# A minibinder's interface with a PIN domain-containing protein

The starting design was a helical minibinder of 81 residues, set against a PIN domain-containing protein from Bacteria candidate phyla.

Target sequence: MLKVVLDTNQLVSSLLSTRGLQRQLIDAWRQRAFLLLLVPGQIDELAEILSRPKIKKRYRIDPRDREAFLQLFRLDTVLLPHMTAPGVCRDPDDDYLLGCAAAGRADYLVTGDEDLLSIGRYRDVTILSARDFLAIIAR

Starting design: SKEFDRLEKLIEKAKTPEELKKQIEELERVLKKSGNYHPGSLRIVKELKKEAKNIKDFEKFKKEVLDSMPIVEMLDWLQSQ

Predicted starting complex, target first:
């Protein structure tokens, strides 16, 4: 089974989107098309975003709904260990994400970040867009 | 699910408050049909149904209904796990 890290923007967009590429990512995951790996801190980051007043109001999320979504990602994912930044990316957050993905032996890192995409590959991790990843798993 | 996908498309195509209200009522019926729906899904749909009684801005409200559908579906799916 393919092992995949999604950056946090992809996770959030996948949960909240009605359609498009991000909705297709979450649907593929629900259908077991890949194993979702989480980088340390991503669940906390998701929790913070889902607690924002504008997000709660727009999507009608109450605290119990928020906890249900967080539990979803805790139960059906693999949490990766913390990793020191490898010094490959200019942005330390991108560097940390990529370092954890490589240490966890992810096959893919799915991102919309141009800096990460420009790297293309780090060790055994292929860095690609949601569009390109979905094309691979559709084969 | 196929039923949620069908309803989402019908909501997108809705041109009148009556059409939109009909689809919100159908969404509630689909949730209750399972017998094991998530309380958050039903709460959201009941809120939308109440607001549909007095729509002040049709396109804005239609967008709010569409924005709620992934949340409703994901909560309902989680209940089935």

All structures and binding effects described here were computed, not measured.

Binder helix 4 laid Pro70, Ile71, Met74, Leu75, Trp77 and Leu78 along a largely nonpolar target surface that included Leu15, Leu16, Tyr59, Ile61, Phe69 and Leu72, while its acidic residues paired with surrounding arginines. Helix 3 met the target loop carrying Arg60 and Asp62, and helix 1 reached target Arg19.

## Helices 4 and 1 near target Arg19, Arg23 and Arg30

In trial 1, Val72 to Leu with Glu73 to Gly made the predicted interaction weaker than that of the starting design, which remained the current lead. Neither side chain at position 72 kept a lasting contact with the target. Glu73 had formed salt bridges with target Arg23 and Arg30, whereas glycine only grazed Arg30. Binder Asp5 and Glu8 took up pairing with Arg23, and binder His38 met target Ala68, but these gains apparently did not compensate. The lost carboxylate and glycine's poor helix propensity were plausible causes, although neither mutation was tested alone.

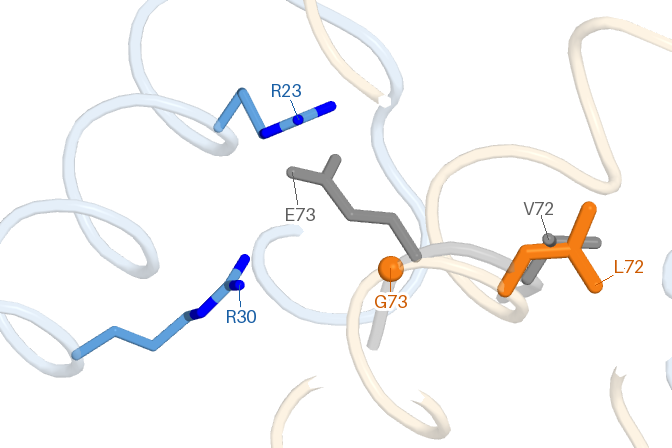
Glu73 to Gly and Val72 to Leu, with old side chains in gray, new ones in orange, and target Arg23 and Arg30 in blue. These views use one predicted model apiece and draw its polar contacts as dashes; the discussion ignores those that don't recur across predictions.

In trial 2, Glu73 to Asp with Leu75 to Thr appeared to leave predicted affinity far lower, and the pair was dropped. Glu73 had paired with the two arginines, and Leu75 had rested against target Asp65 and Phe69. The variant could not be placed reliably, so its contacts were unknown. A smaller, polar threonine may have covered the aromatic ring poorly.

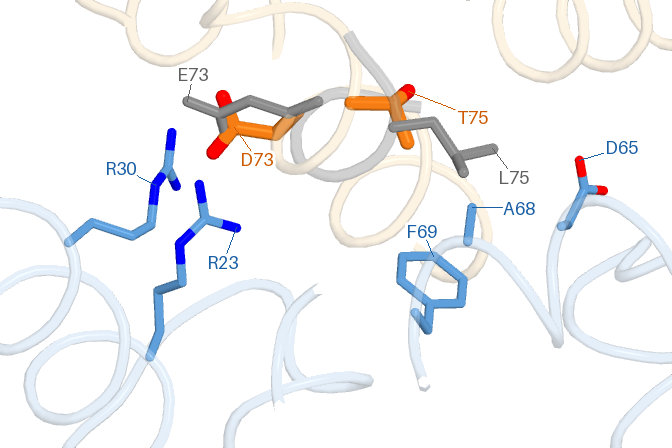
Leu75 to Thr and Glu73 to Asp, laid onto the earlier design's pose, with target Arg23, Arg30, Asp65, Ala68 and Phe69.

When Glu8 to Asp was introduced in trial 3, modelled binding improved, and the variant became the current lead. Glutamate had only brushed target Thr18, whereas aspartate formed a salt bridge with target Arg19. The shorter side chain probably held the same charge in a more useful place.

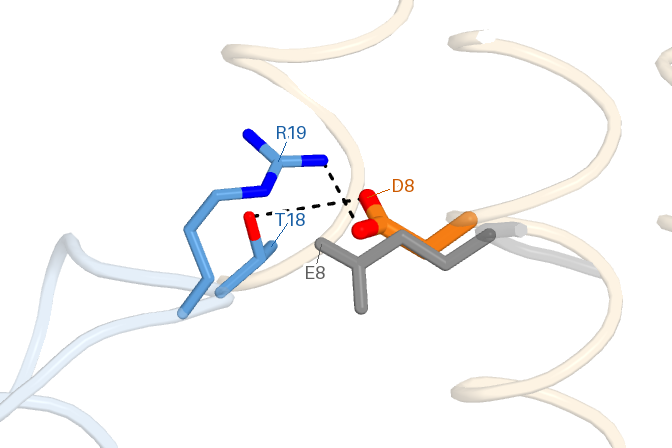
Glu8 to Asp beside target Thr18 and Arg19.

Given Leu31 to Val and Glu73 to Asp in trial 4, the binder was expected to bind better, and both mutations were carried forward. Position 31, in helix 2, had no persistent target contact before or after. Asp73 preserved the salt bridges to target Arg23 and Arg30, while binder Asp5 came near the like charge of target Asp27. These contacts did not explain the gain. The acceptance of Asp73 here did suggest that Thr75 had been the liability in trial 2.

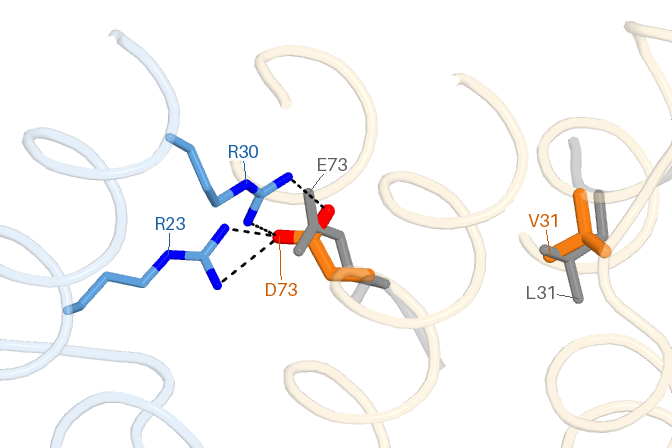
Glu73 to Asp and Leu31 to Val, with target Arg23 and Arg30.

## The target loops carrying Arg60 and Arg19

Trial 5 evaluated Leu48 to Asp, which gave a far looser predicted binder than the current lead. Leucine had lain against target Arg60. Aspartate formed a salt bridge with it instead, and binder Met74 lost contact with target Leu15. Binder Glu47, Glu51 and Glu64 had paired with Arg60 from the start, so another carboxylate may have crowded like charges while sacrificing nonpolar packing.

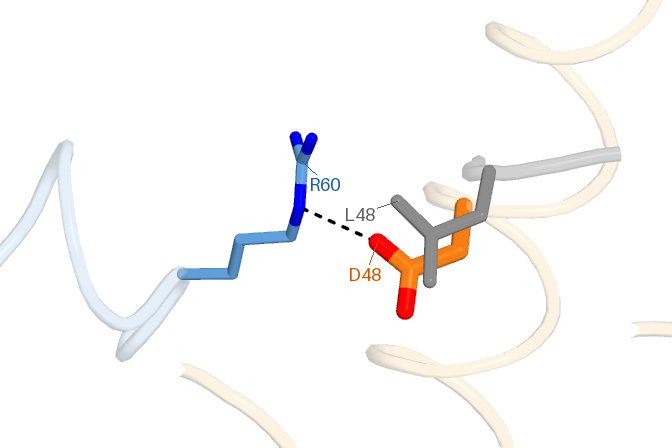
Leu48 to Asp beside target Arg60.

Relative to the current lead, Glu64 to Gln in trial 6 made the computed interaction neither stronger nor weaker, and it was not retained. The salt bridge to target Arg60 gave way to a glancing contact. That bridge seemed dispensable, perhaps because the arginine had other acidic partners.

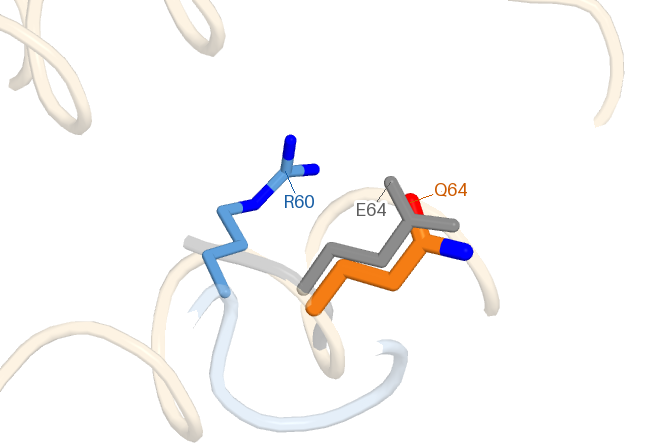
Glu64 to Gln beside target Arg60.

In trial 7, Glu12 to Asp seemed to leave predicted affinity where it was, and the current lead stood. In that design Glu12 scarcely reached target Arg19, whereas aspartate lay against it and formed a salt bridge. With binder Asp8 already engaging this arginine, a second partner may have added little.

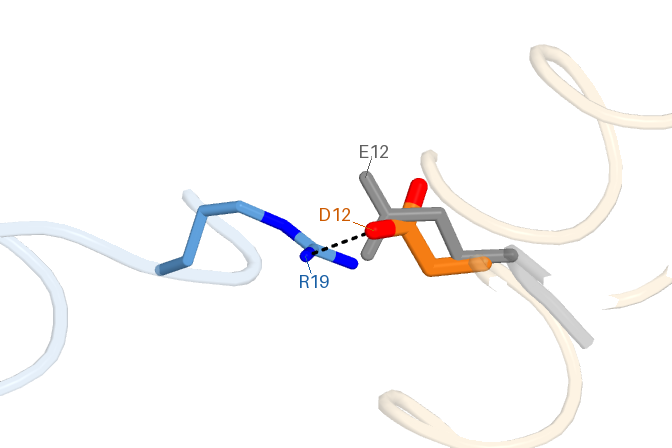
Glu12 to Asp beside target Arg19.

When Leu48 to Ala was introduced in trial 8, modelled binding declined sharply. Leucine's contact with target Arg60 disappeared, and alanine made no stable contact in its place. Together with the aspartate result, this suggested that the position needed nonpolar bulk, either to support the arginine's aliphatic stem or to brace the binder itself.

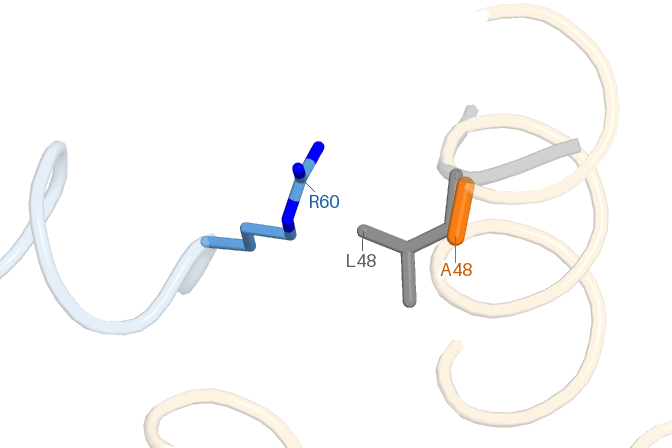
Leu48 to Ala beside target Arg60.

With Glu64 to Phe in trial 9, the binder was expected to bind far worse. Phenylalanine gave up the salt bridge and only skimmed target Arg60. Glutamine had lost the same bridge without penalty, so the likelier difficulty was a large hydrophobic ring in charged surroundings.

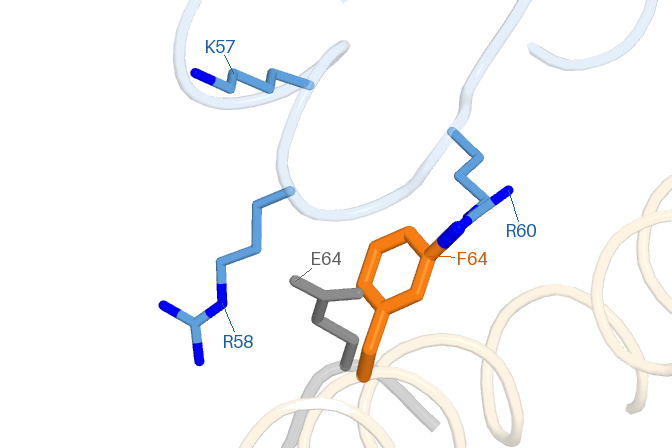
Glu64 to Phe with target Lys57, Arg58 and Arg60.

Trial 10 tested Arg43 to Asn with Glu47 to Leu, and the result was predicted to be a much looser binder. Arg43 had hydrogen-bonded to the backbone of target Arg60 and formed salt bridges with target Asp62 and Asp65, while Glu47 had paired with Arg60. No dependable binding arrangement emerged for the variant. Removing both charges probably dismantled this network, but their separate shares were unresolved.

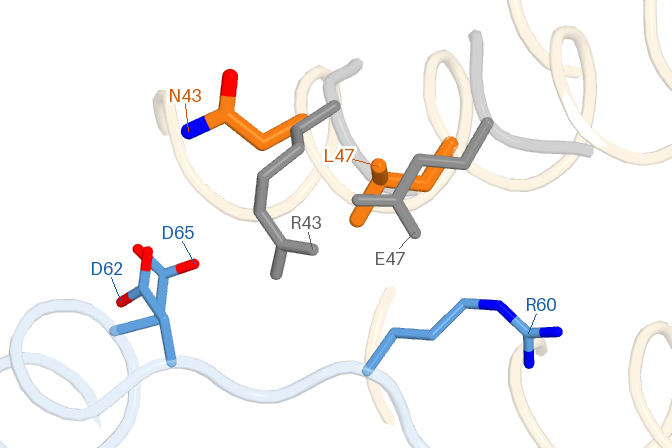
Arg43 to Asn and Glu47 to Leu, with target Arg60, Asp62 and Asp65.

## The length of helix 4 and its neighbors

In trial 11, Asp67 to Gly with Trp77 to Gln made the predicted interaction far weaker than that of the current lead. Asp67 had lain against target Arg58 and Tyr59, forming a salt bridge with the former, and Trp77 had covered target Trp29, Arg30 and Leu72. The variant's position on the target was uncertain. Helix 4 may have lost two anchors at once.

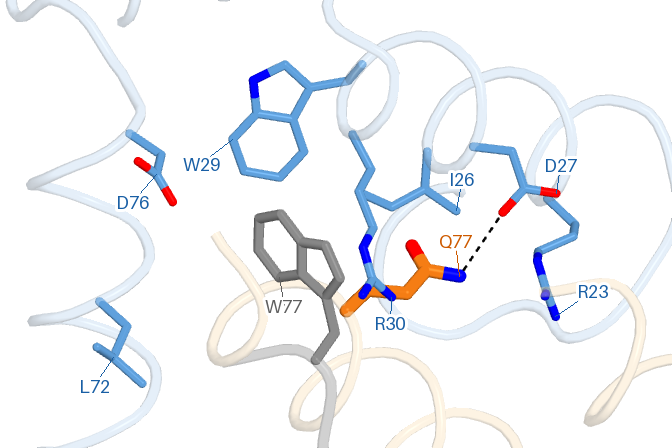
Trp77 to Gln with target Arg23, Ile26, Asp27, Trp29, Arg30, Leu72 and Asp76.

Met69 to Trp, in trial 12, appeared to leave computed affinity lower. Methionine had lightly touched target Thr18, and tryptophan found no consistent partner. Binder Asp5 also lost a salt bridge to target Arg23, and binder Pro70 lost contact with target Leu16, suggesting that the added bulk shifted how the binder sat.

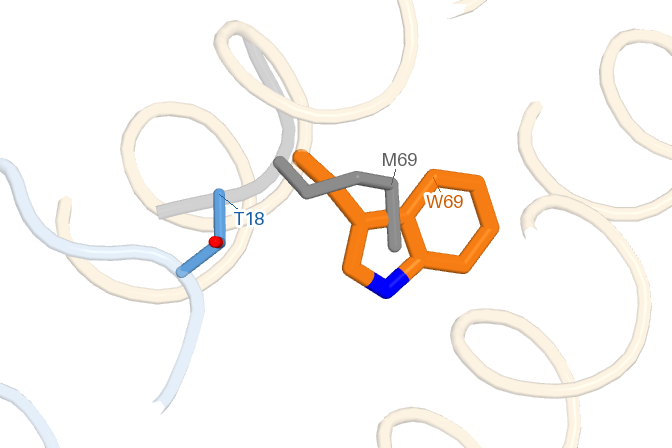
Met69 to Trp near target Thr18.

When Glu12 to Ala and Asp67 to Phe were introduced in trial 13, predicted binding fell steeply. Position 12 remained in marginal contact with target Arg19. Phe67 still lay against target Arg58 and Tyr59 but could not form the salt bridge. Binder Met74 and Leu78 gained aromatic neighbors, while binder Arg43 and Ile71 lost packing against target Asp62 and Phe69, respectively. The change at position 67 was the more plausible cause, although it was not isolated.

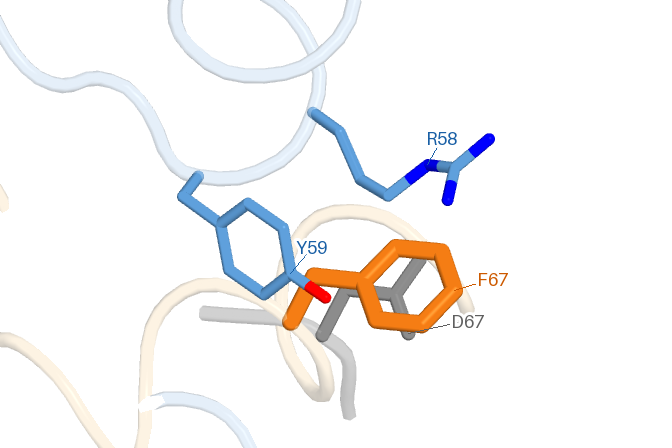
Asp67 to Phe beside target Arg58 and Tyr59.

Given Leu78 to Ile in trial 14, the binder was expected to bind better, and this variant became the current lead. Isoleucine kept leucine's contacts with target Ala68 and Leu72 and added target Phe69. Branching closer to the backbone apparently fitted this hydrophobic patch better without any increase in size.

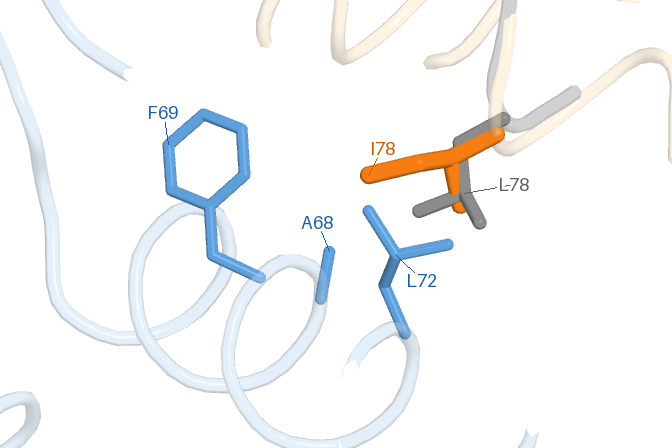
Leu78 to Ile with target Ala68, Phe69 and Leu72.

Trial 15 evaluated Glu64 to Asp, which was modelled to bind about as tightly as the current lead and was not kept. The shorter acid lost the salt bridge and hardly reached target Arg60, while binder Ser68 gained a hydrogen bond to that arginine. As with glutamine, a modest polar side chain seemed sufficient.

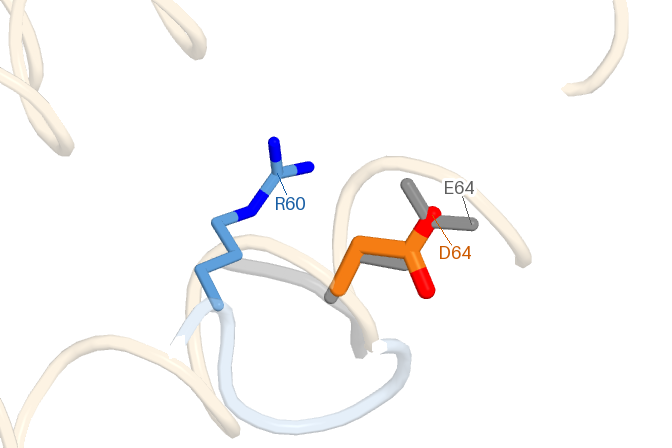
Glu64 to Asp beside target Arg60.

Relative to the current lead, Trp77 to Asn in trial 16 made the computed interaction much weaker. The indole had spanned target Arg30 and Leu72, whereas asparagine only grazed Arg30. Binder Asp73 also lost its salt bridge to that arginine. Tryptophan may therefore have both buried nonpolar surface and positioned Arg30 for pairing, consistent with trial 11.

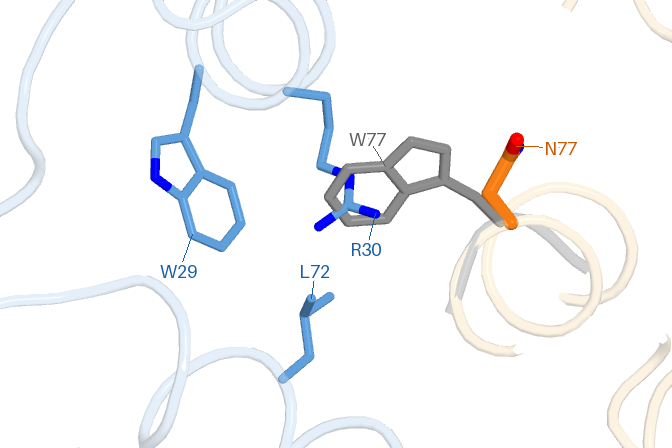
Trp77 to Asn with target Trp29, Arg30 and Leu72.

In trial 17, Leu48 to Tyr with Ile71 to Met seemed to leave predicted affinity lower. Tyrosine rested against target Arg60, which Leu48 only brushed in the current lead, and methionine retained isoleucine's contacts with target Tyr59, Ile61 and Phe69. Binder Ser68 gained contacts with Tyr59 and Arg60, but binder Glu64 lost its salt bridge and binder Asp67 no longer met Tyr59. Local rearrangement may have been responsible, but the contacts singled out neither mutation.

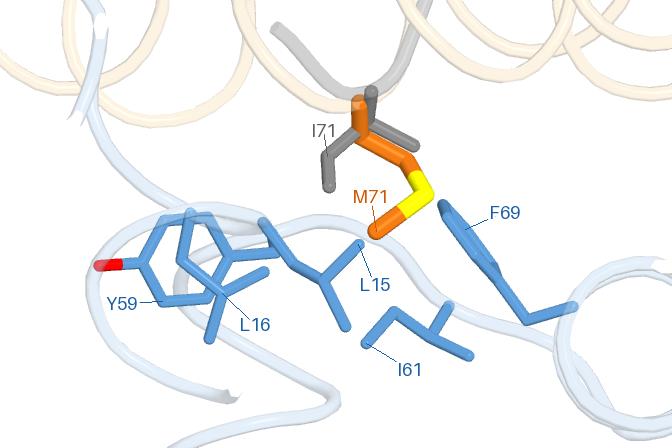
Ile71 to Met with target Leu15, Leu16, Tyr59, Ile61 and Phe69.

## The interface as a whole

The best design came from trial 14 and carried Glu8 to Asp, Leu31 to Val, Glu73 to Asp and Leu78 to Ile. It was predicted to bind far better than the starting design, with a confidently modelled interface.

Final design: SKEFDRLDKLIEKAKTPEELKKQIEELERVVKKSGNYHPGSLRIVKELKKEAKNIKDFEKFKKEVLDSMPIVDMLDWIQSQ

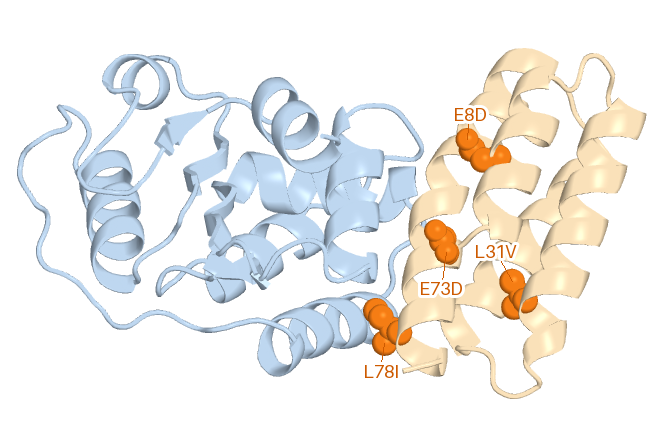
The final complex, with the target in pale blue, the binder in pale orange, and side chains that differ from the start as orange spheres.

The predictions favored a hydrophobic face on binder helix 4, formed by Pro70, Ile71, Met74 and Leu75, with a large aromatic residue at position 77 and isoleucine at 78. Around it they favored complementary charges: binder Asp8 for target Arg19, binder Asp67 for target Arg58, an acid at binder position 73 for target Arg23 and Arg30, and binder Arg43 and Glu47 for the target's Arg60 loop. Support for several of these came only from paired mutations.

On the binder, position 48 fared best with leucine, and position 64 accepted modest polar side chains. The predictions disfavored small or acidic residues at 48, bulky rings at 64 or 69, and polar replacements on the hydrophobic face. Extra salt bridges to target arginines that already had partners brought no predicted benefit.